Student: The target is FliS, a flagellar secretion chaperone from Chloroflexota. Its site is a helical surface mixing nonpolar and charged side chains, and the binder is a three-helix minibinder of 69 residues.

The target sequence is: MNPPPEDTGEAMQAAHQTYRKMQTETASPAELIGMLYDALLRNLQRAENGLTAHDIEPAHHALMRAQDIVLELISSLDVRAGGEAGDLARQMSPLYEYMYRRLLDASLRKDKAPVAEVHALVIPLRQAWTVALEQLATQAASGGVREGYRA

The starting binder is: MSERERIRRAFDELLDEVAPQFMSPELVEMLREVGEAADRADTPEGEEEYRRKLDEFLARNDREIEERR

Here is the predicted structure of the unmutated complex.
């Protein structure tokens, strides 16, 4: 008896939870943030391409993926932490929240302009994170680690 | 340069160079205020001020999304 396709709600939930767990368990927190930024950039490009081509299904799927990635970035922030980790989380939180709302608007209106806005924000954030990730890796090798994200 | 100073500089550059391309001057200033409140959020009172500033920023953003329509 093969699994019925219409029982997808629980199967999709379980697969989504397994996917997130695998990603968090197989890489350092810093590497996971970098992977999330790279995935976000890919899905923003897919969404923009699909909206430009009037290819609604691929655009919708890419926008849903982008929204999920931004929610993951939000959930990874520990805005109540002290020190530099908390300072970083609190600085990034408004940007991620803004991006999420713009992506929702892009979905609702099938409009690529908010996608381009989020893309423009992600690029310098990714660059800043590259430098921060290299410094965190150096500090870990030296025996000191500070995180703006929950480990 | 400390990690915090580097991220702060990148945040300030984003506010000056990127955000104005699609955020109103008022929204950019509110985002800057959230960032400043983030620096002082190491007490319960500071955390409350930060959350208030964040909520105000997001509420303004919601209104501006409606206005762009």
């Amino acid at each position: 008896m093969n699994p019925p396709p219409e029982d997808t709600g629980e199967a999709m939930q379980a697969a989504h939870q397994t996917y997130r767990k695998m990603q968090t368990e197989t890489a350092s927190p810093a590497e996971l943030i970098g992977m999330l930024y790279d995935a976000l950039l890919r899905n923003l490009q897919r969404a923009e391409n699909g909206l430009t081509a009037h290819d609604i299904e691929p655009a919708h799927h890419a926008l849903m993926r982008a929204q999920d990635i931004v929610l993951e970035l939000i959930s990874s922030l520990d805005v109540r932490a002290g020190g530099e980790a908390g300072d970083l989380a609190r600085q990034m939180s408004p940007l991620y929240e803004y991006m999420y709302r713009r992506l929702l608007d892009a979905s609702l209106r099938k409009d690529k302009a908010p996608v381009a806005e989020v893309h423009a924000l992600v690029i310098p954030l990714r660059q800043a994170w590259t430098v921060a990730l290299e410094q965190l890796a150096t500090q870990a090798a030296s025996g000191g680690v500070r995180e703006g994200y929950r480990a | 340069m400390s990690e915090r100073e580097r991220i702060r500089r990148a945040f300030d550059e984003l506010l000056d160079e990127v955000a104005p391309q699609f955020m109103s001057p008022e929204l950019v200033e509110m985002l800057r205020e959230v960032g400043e409140a983030a620096d002082r959020a190491d007490t319960p009172e500071g955390e409350e001020e930060y959350r208030r500033k964040l909520d105000e920023f997001l509420a303004r953003n919601d209104r501006e999304i409606e206005e762009r329509r």

How should I read the comparisons?

Tutor: All structures and effects on binding here are computational predictions, presumably reasonable guesses but not measured results. Each variant is compared with the parent sequence, the best design so far, and its mutations carry forward only if it ranks better. Mutations are always in the binder.

Student: In helix 1, R6 rests against the target's V131 and Q135. What does R6→K do?

Tutor: It ranks about the same, so R6 stays. Lysine only grazes those two residues, which suggests that close packing there matters little.

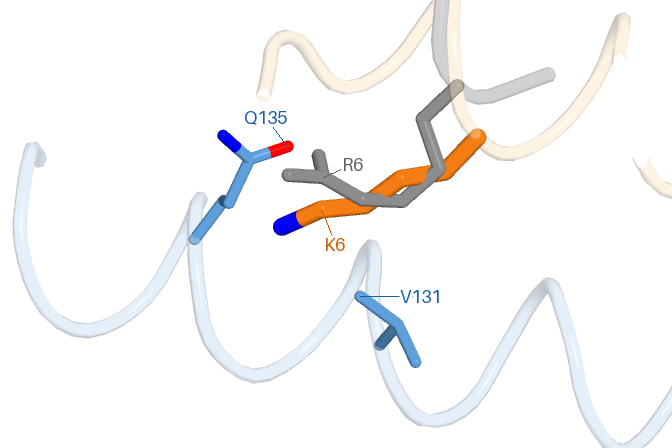
R6→K is shown with the old side chain in gray, the new one in orange, and target residues V131 and Q135 in blue. These views use one predicted model apiece and draw its polar contacts as dashes; some don't hold up in repeat predictions, and the text doesn't count them.

Student: M23, in the loop after helix 1, lies against the target's Y98. What about M23→Q?

Tutor: That ranks far worse. The binder shifts, glutamine meets the target's R102 instead, and helix 1 loses contacts with the target's E84, E117 and L121. A polar amide probably covers the tyrosine ring less well than methionine.

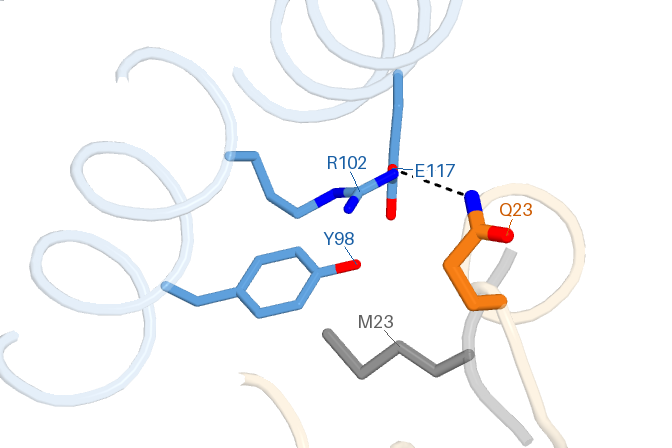
M23→Q is shown with target residues Y98, R102 and E117.

Student: And M23→V, at the same contact with Y98?

Tutor: This variant also ranks far worse, and it has no reliable placement on FliS. Being nonpolar is apparently not enough, as the short, branched valine may lack methionine's reach.

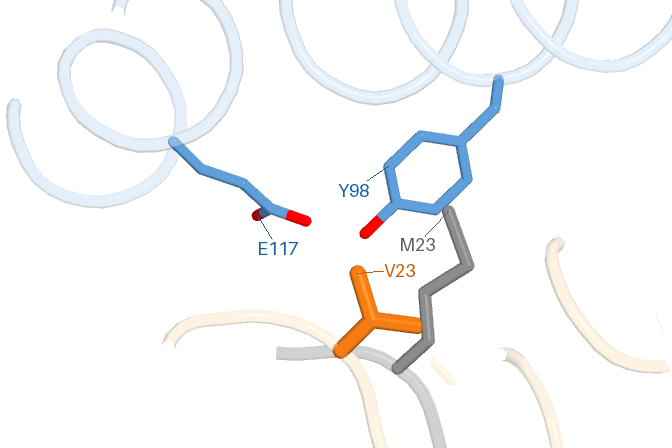
M23→V appears beside target residues Y98 and E117.

Student: L54 in helix 3 touches the target's P94. How does L54→K fare?

Tutor: It ranks better and enters the parent sequence. Lysine keeps the P94 contact, adding a hydrogen bond to the target's S93 and a salt bridge to its E97. Its carbon chain likely stands in for leucine while its charged tip suits the polar neighbours.

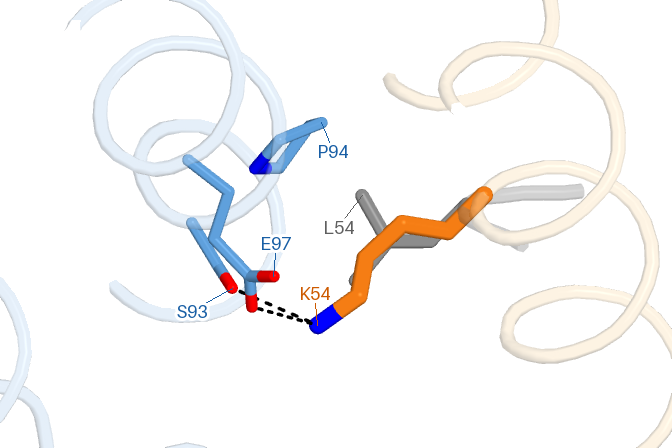
L54→K is drawn with target residues S93, P94 and E97.

Student: Y50, also in helix 3, leans on the target's R90 and hydrogen-bonds to its backbone. What happens with Y50→D?

Tutor: The variant ranks far worse, and its position becomes uncertain. Aspartate could in principle pair with arginine, but it is probably too small to replace the ring's packing.

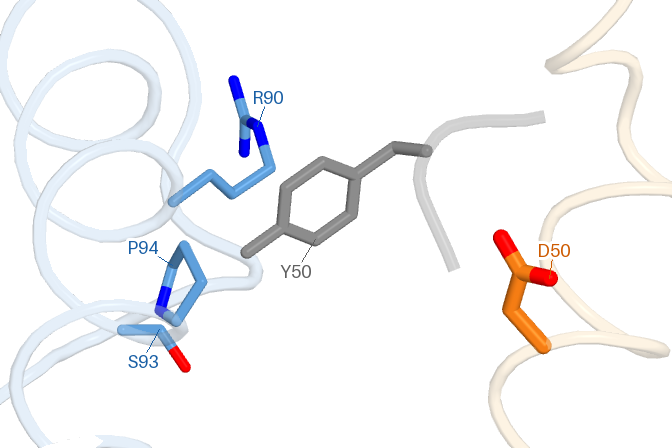
Y50→D is overlaid on the parent's pose, with target residues R90, S93 and P94.

Student: The binder's M23 and N61 both touch the target's Y98. What if M23→F comes with N61→W?

Tutor: Together they rank far worse, with no dependable pose. Two large rings may crowd Y98, though this pair cannot show which mutation is responsible.

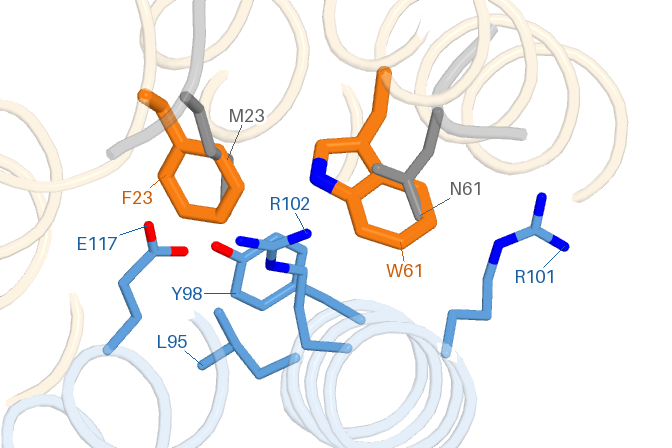
M23→F and N61→W are shown with target residues L95, Y98, R101, R102 and E117.

Student: In helix 3, F57 covers the target's P94 and Y98, and L58 meets its E97 and R101. How about F57→M with L58→V?

Tutor: The pair ranks far worse, and no clear arrangement emerges. Removing a ring and shortening its neighbour plausibly leaves this face underpacked, but either could be the cause.

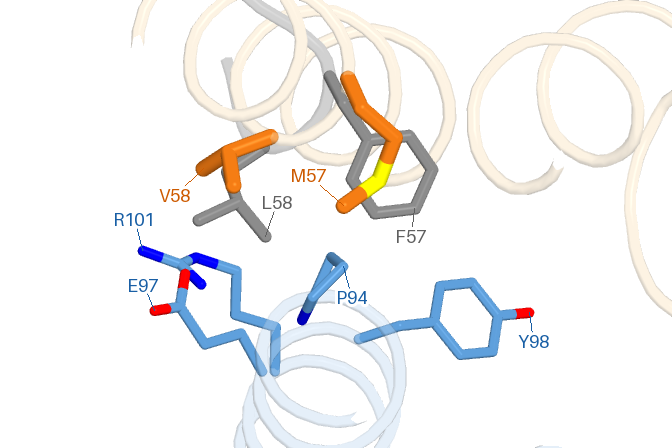
F57→M and L58→V appear with target residues P94, E97, Y98 and R101.

Student: I7 in helix 1 contacts the target's L88 and W129, while G35 in helix 2 has no steady partner. What do I7→L and G35→R do?

Tutor: They rank better, and both carry forward. L7 keeps those contacts and adds the target's A128, R35 brushes its Q91, and the binder's F11 now reaches the target's M92. Leucine may fit the nonpolar patch more snugly, and replacing glycine may steady helix 2, so neither gets sole credit.

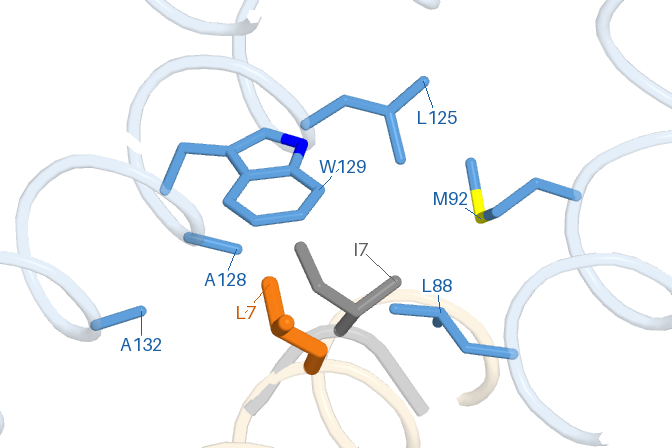
I7→L is drawn among target residues L88, M92, L125, A128, W129 and A132.

Student: With L7 on that patch and R6 on the target's V131 and Q135, what comes of R6→E plus L7→R?

Tutor: This combination ranks far worse. E6 only skims Q135, while R7 keeps L88 but leaves A128 and W129 for a salt bridge with the target's E84. That bridge seemingly fails to repay the lost packing, though the charge reversal at position 6 may contribute.

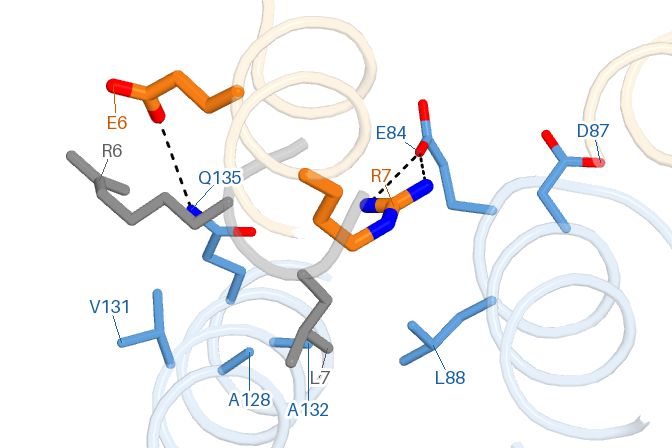
R6→E and L7→R are shown with target residues E84, D87, L88, A128, V131, A132 and Q135.

Student: F22 ends helix 1 against the target's E117 and A120. How does F22→R compare?

Tutor: It ranks far worse and cannot be placed with confidence. Despite the nearby glutamate, this spot appears to favor a flat ring over a flexible, charged chain.

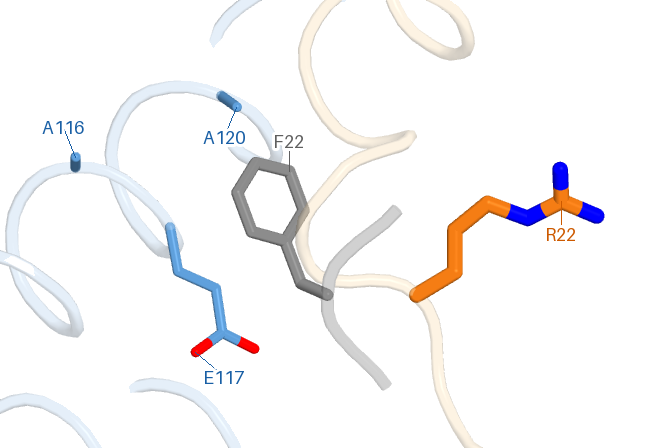
F22→R is overlaid on the parent's pose, with target residues A116, E117 and A120.

Student: L7 meets the target's L88, A128 and W129, and the binder's terminal R69 touches the like-charged target residue R109. What about L7→M with R69→G?

Tutor: The result ranks far worse, without a trustworthy pose. Any relief of repulsion is apparently outweighed, perhaps by a poorer fit of methionine or by lost packing at the terminus.

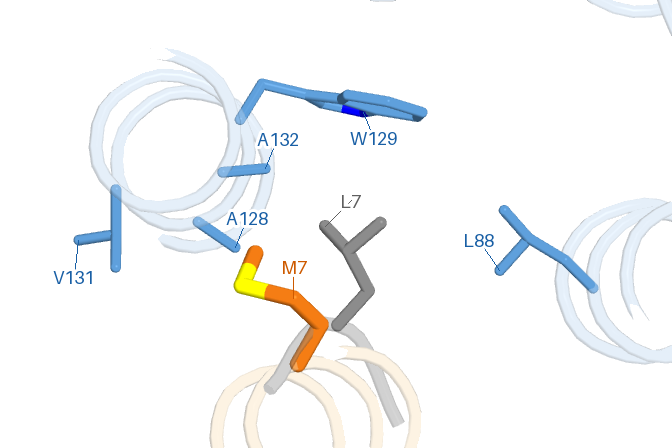
L7→M is overlaid on the parent's pose, with target residues L88, A128, W129, V131 and A132.

Student: L14 in helix 1 sits among the target's L95, L121 and L125. What does L14→F do?

Tutor: It ranks far worse. Phenylalanine touches the same leucines, but the binder's L7 loses the target's L88 and A128, and the binder's V18 trades the target's A120 for P124. The larger ring probably nudges helix 1 out of its seat.

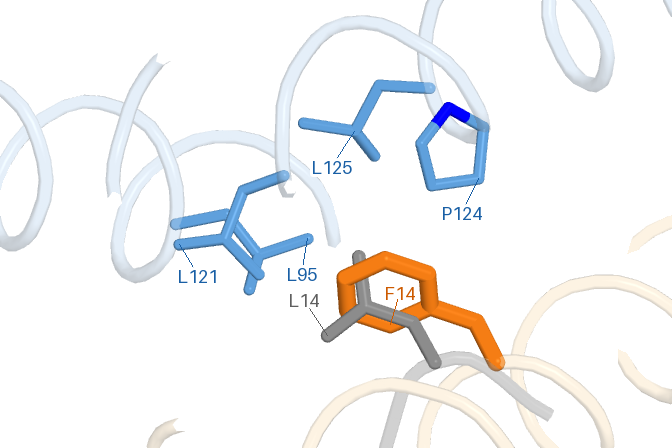
L14→F appears with target residues L95, L121, P124 and L125.

Student: Back at the loop's contact with the target's Y98, how does M23→F fare alone?

Tutor: Alone it ranks far worse, leaving the placement unresolved, so the earlier pairing says little about N61→W. With glutamine, valine and phenylalanine all losing, the position seems to need a long, flexible, nonpolar chain.

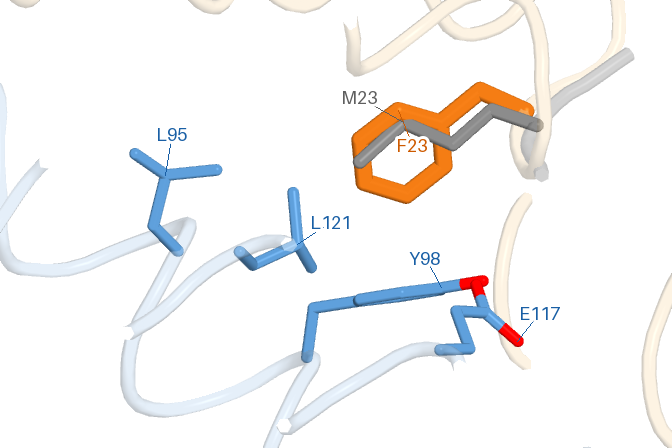
M23→F is drawn with target residues L95, Y98, E117 and L121.

Student: E3 in helix 1 grazes the target's A132 and L136, and F57 lies on its P94 and Y98. What follows from E3→Y and F57→Y?

Tutor: They rank far worse. The binder adopts a different pose, with Y3 on the target's T24 and E72 and Y57 lacking a steady partner. A buried hydroxyl at position 57 may be costly, or Y3 may favor the other surface.

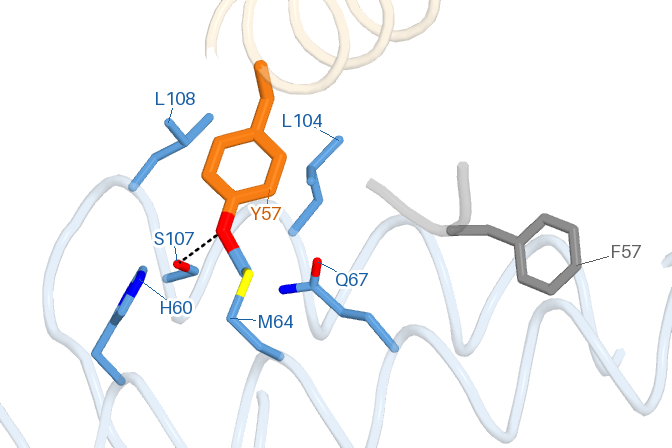
F57→Y is shown with the parent overlaid on the variant's pose, beside target residues H60, M64, Q67, L104, S107 and L108.

Student: V34 in helix 2 rests on the target's P94, and E47 in helix 3 just reaches its R80. How do V34→K and E47→N turn out?

Tutor: The variant ranks far worse, and no convincing complex is predicted. Burying a charge beside P94 is a plausible cause, although an effect of E47→N cannot be excluded.

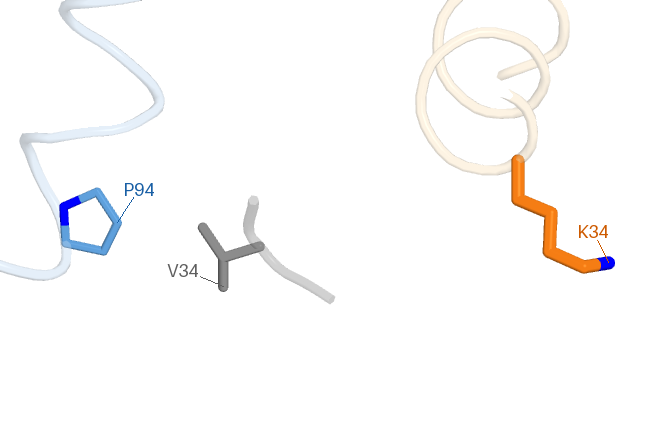
V34→K is overlaid on the parent's pose, with target residue P94.

Student: F22 contacts the target's E117 and A120, and N61 in helix 3 contacts its Y98. What about F22→Y with N61→A?

Tutor: This pair ranks better and joins the parent sequence. Both positions keep their partners, and the binder's I65 regains a contact with the target's R102. The contacts hardly explain the gain. Tyrosine's hydroxyl may suit the polar edge, or alanine may stabilize helix 3.

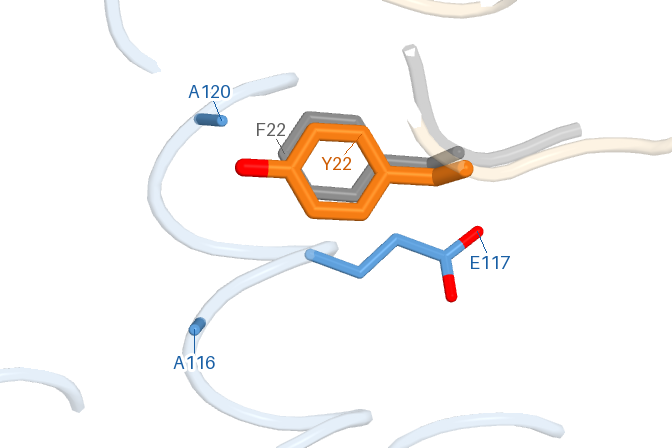
F22→Y appears beside target residues A116, E117 and A120.

Student: R4 in helix 1 forms a salt bridge with the target's D87, and Y50 has its packing and backbone hydrogen bond with the target's R90. What do R4→K and Y50→F do?

Tutor: They rank about level with the parent sequence, which stays unchanged. K4 keeps the bridge and also touches the target's E84, while F50 lies on R90 without the hydrogen bond. Given the aspartate result, the ring probably matters more than the hydroxyl, unless K4 masks a loss.

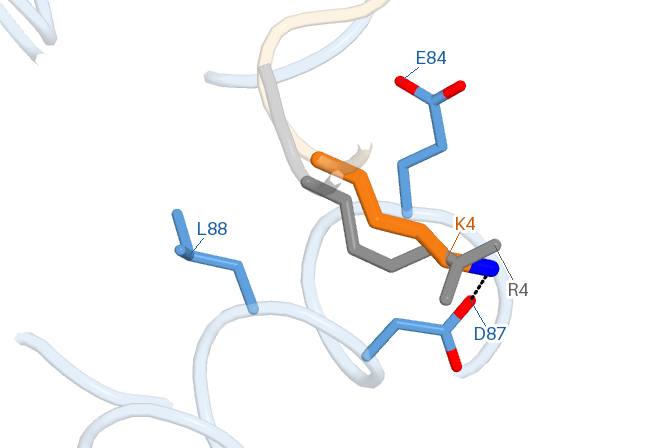
R4→K is drawn with target residues E84, D87 and L88.

Student: Which design comes out best overall?

Tutor: The one carrying I7→L, F22→Y, G35→R, L54→K and N61→A. It ranks far better than the start, and its interface is confidently predicted.

Its sequence is: MSERERLRRAFDELLDEVAPQYMSPELVEMLREVREAADRADTPEGEEEYRRKKDEFLARADREIEERR

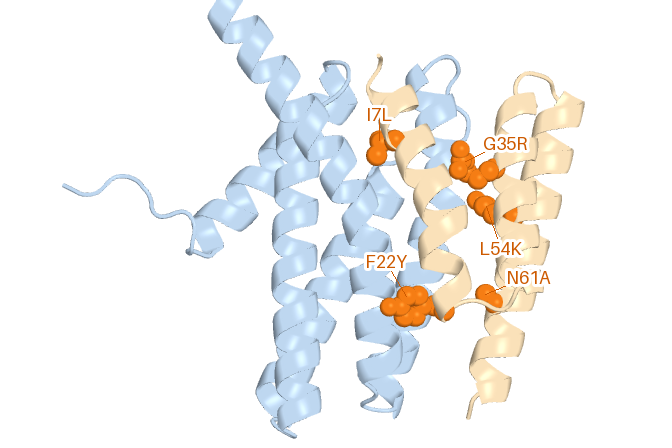
The whole final complex shows the target in pale blue and the binder in pale orange, with side chains that differ from the start as orange spheres.

Student: So what does this target want from a binder?

Tutor: The predictions favor closely fitted nonpolar side chains. The binder's L7, F11, L14 and V18 follow the patch around the target's L88, L95, L121, L125 and W129, with leucine preferred at 7 and 14. The target's P94 and Y98 are covered by the binder's flexible M23, aliphatic L31 and V34, aromatic F57 and small A61.

Around that core, they favor aromatic rings at binder positions 22 and 50, and lysine at 54 near the target's S93 and E97, although its salt bridge is absent from the final model. The binder's R4 and D62 pair with the target's D87 and R101, respectively.

They disfavor replacing M23, enlarging L14, trimming F57 and L58 together, and putting charges at 22 or 50, and probably at 7 or 34. A new charge seems to help where the side chain also preserves the packing it replaces.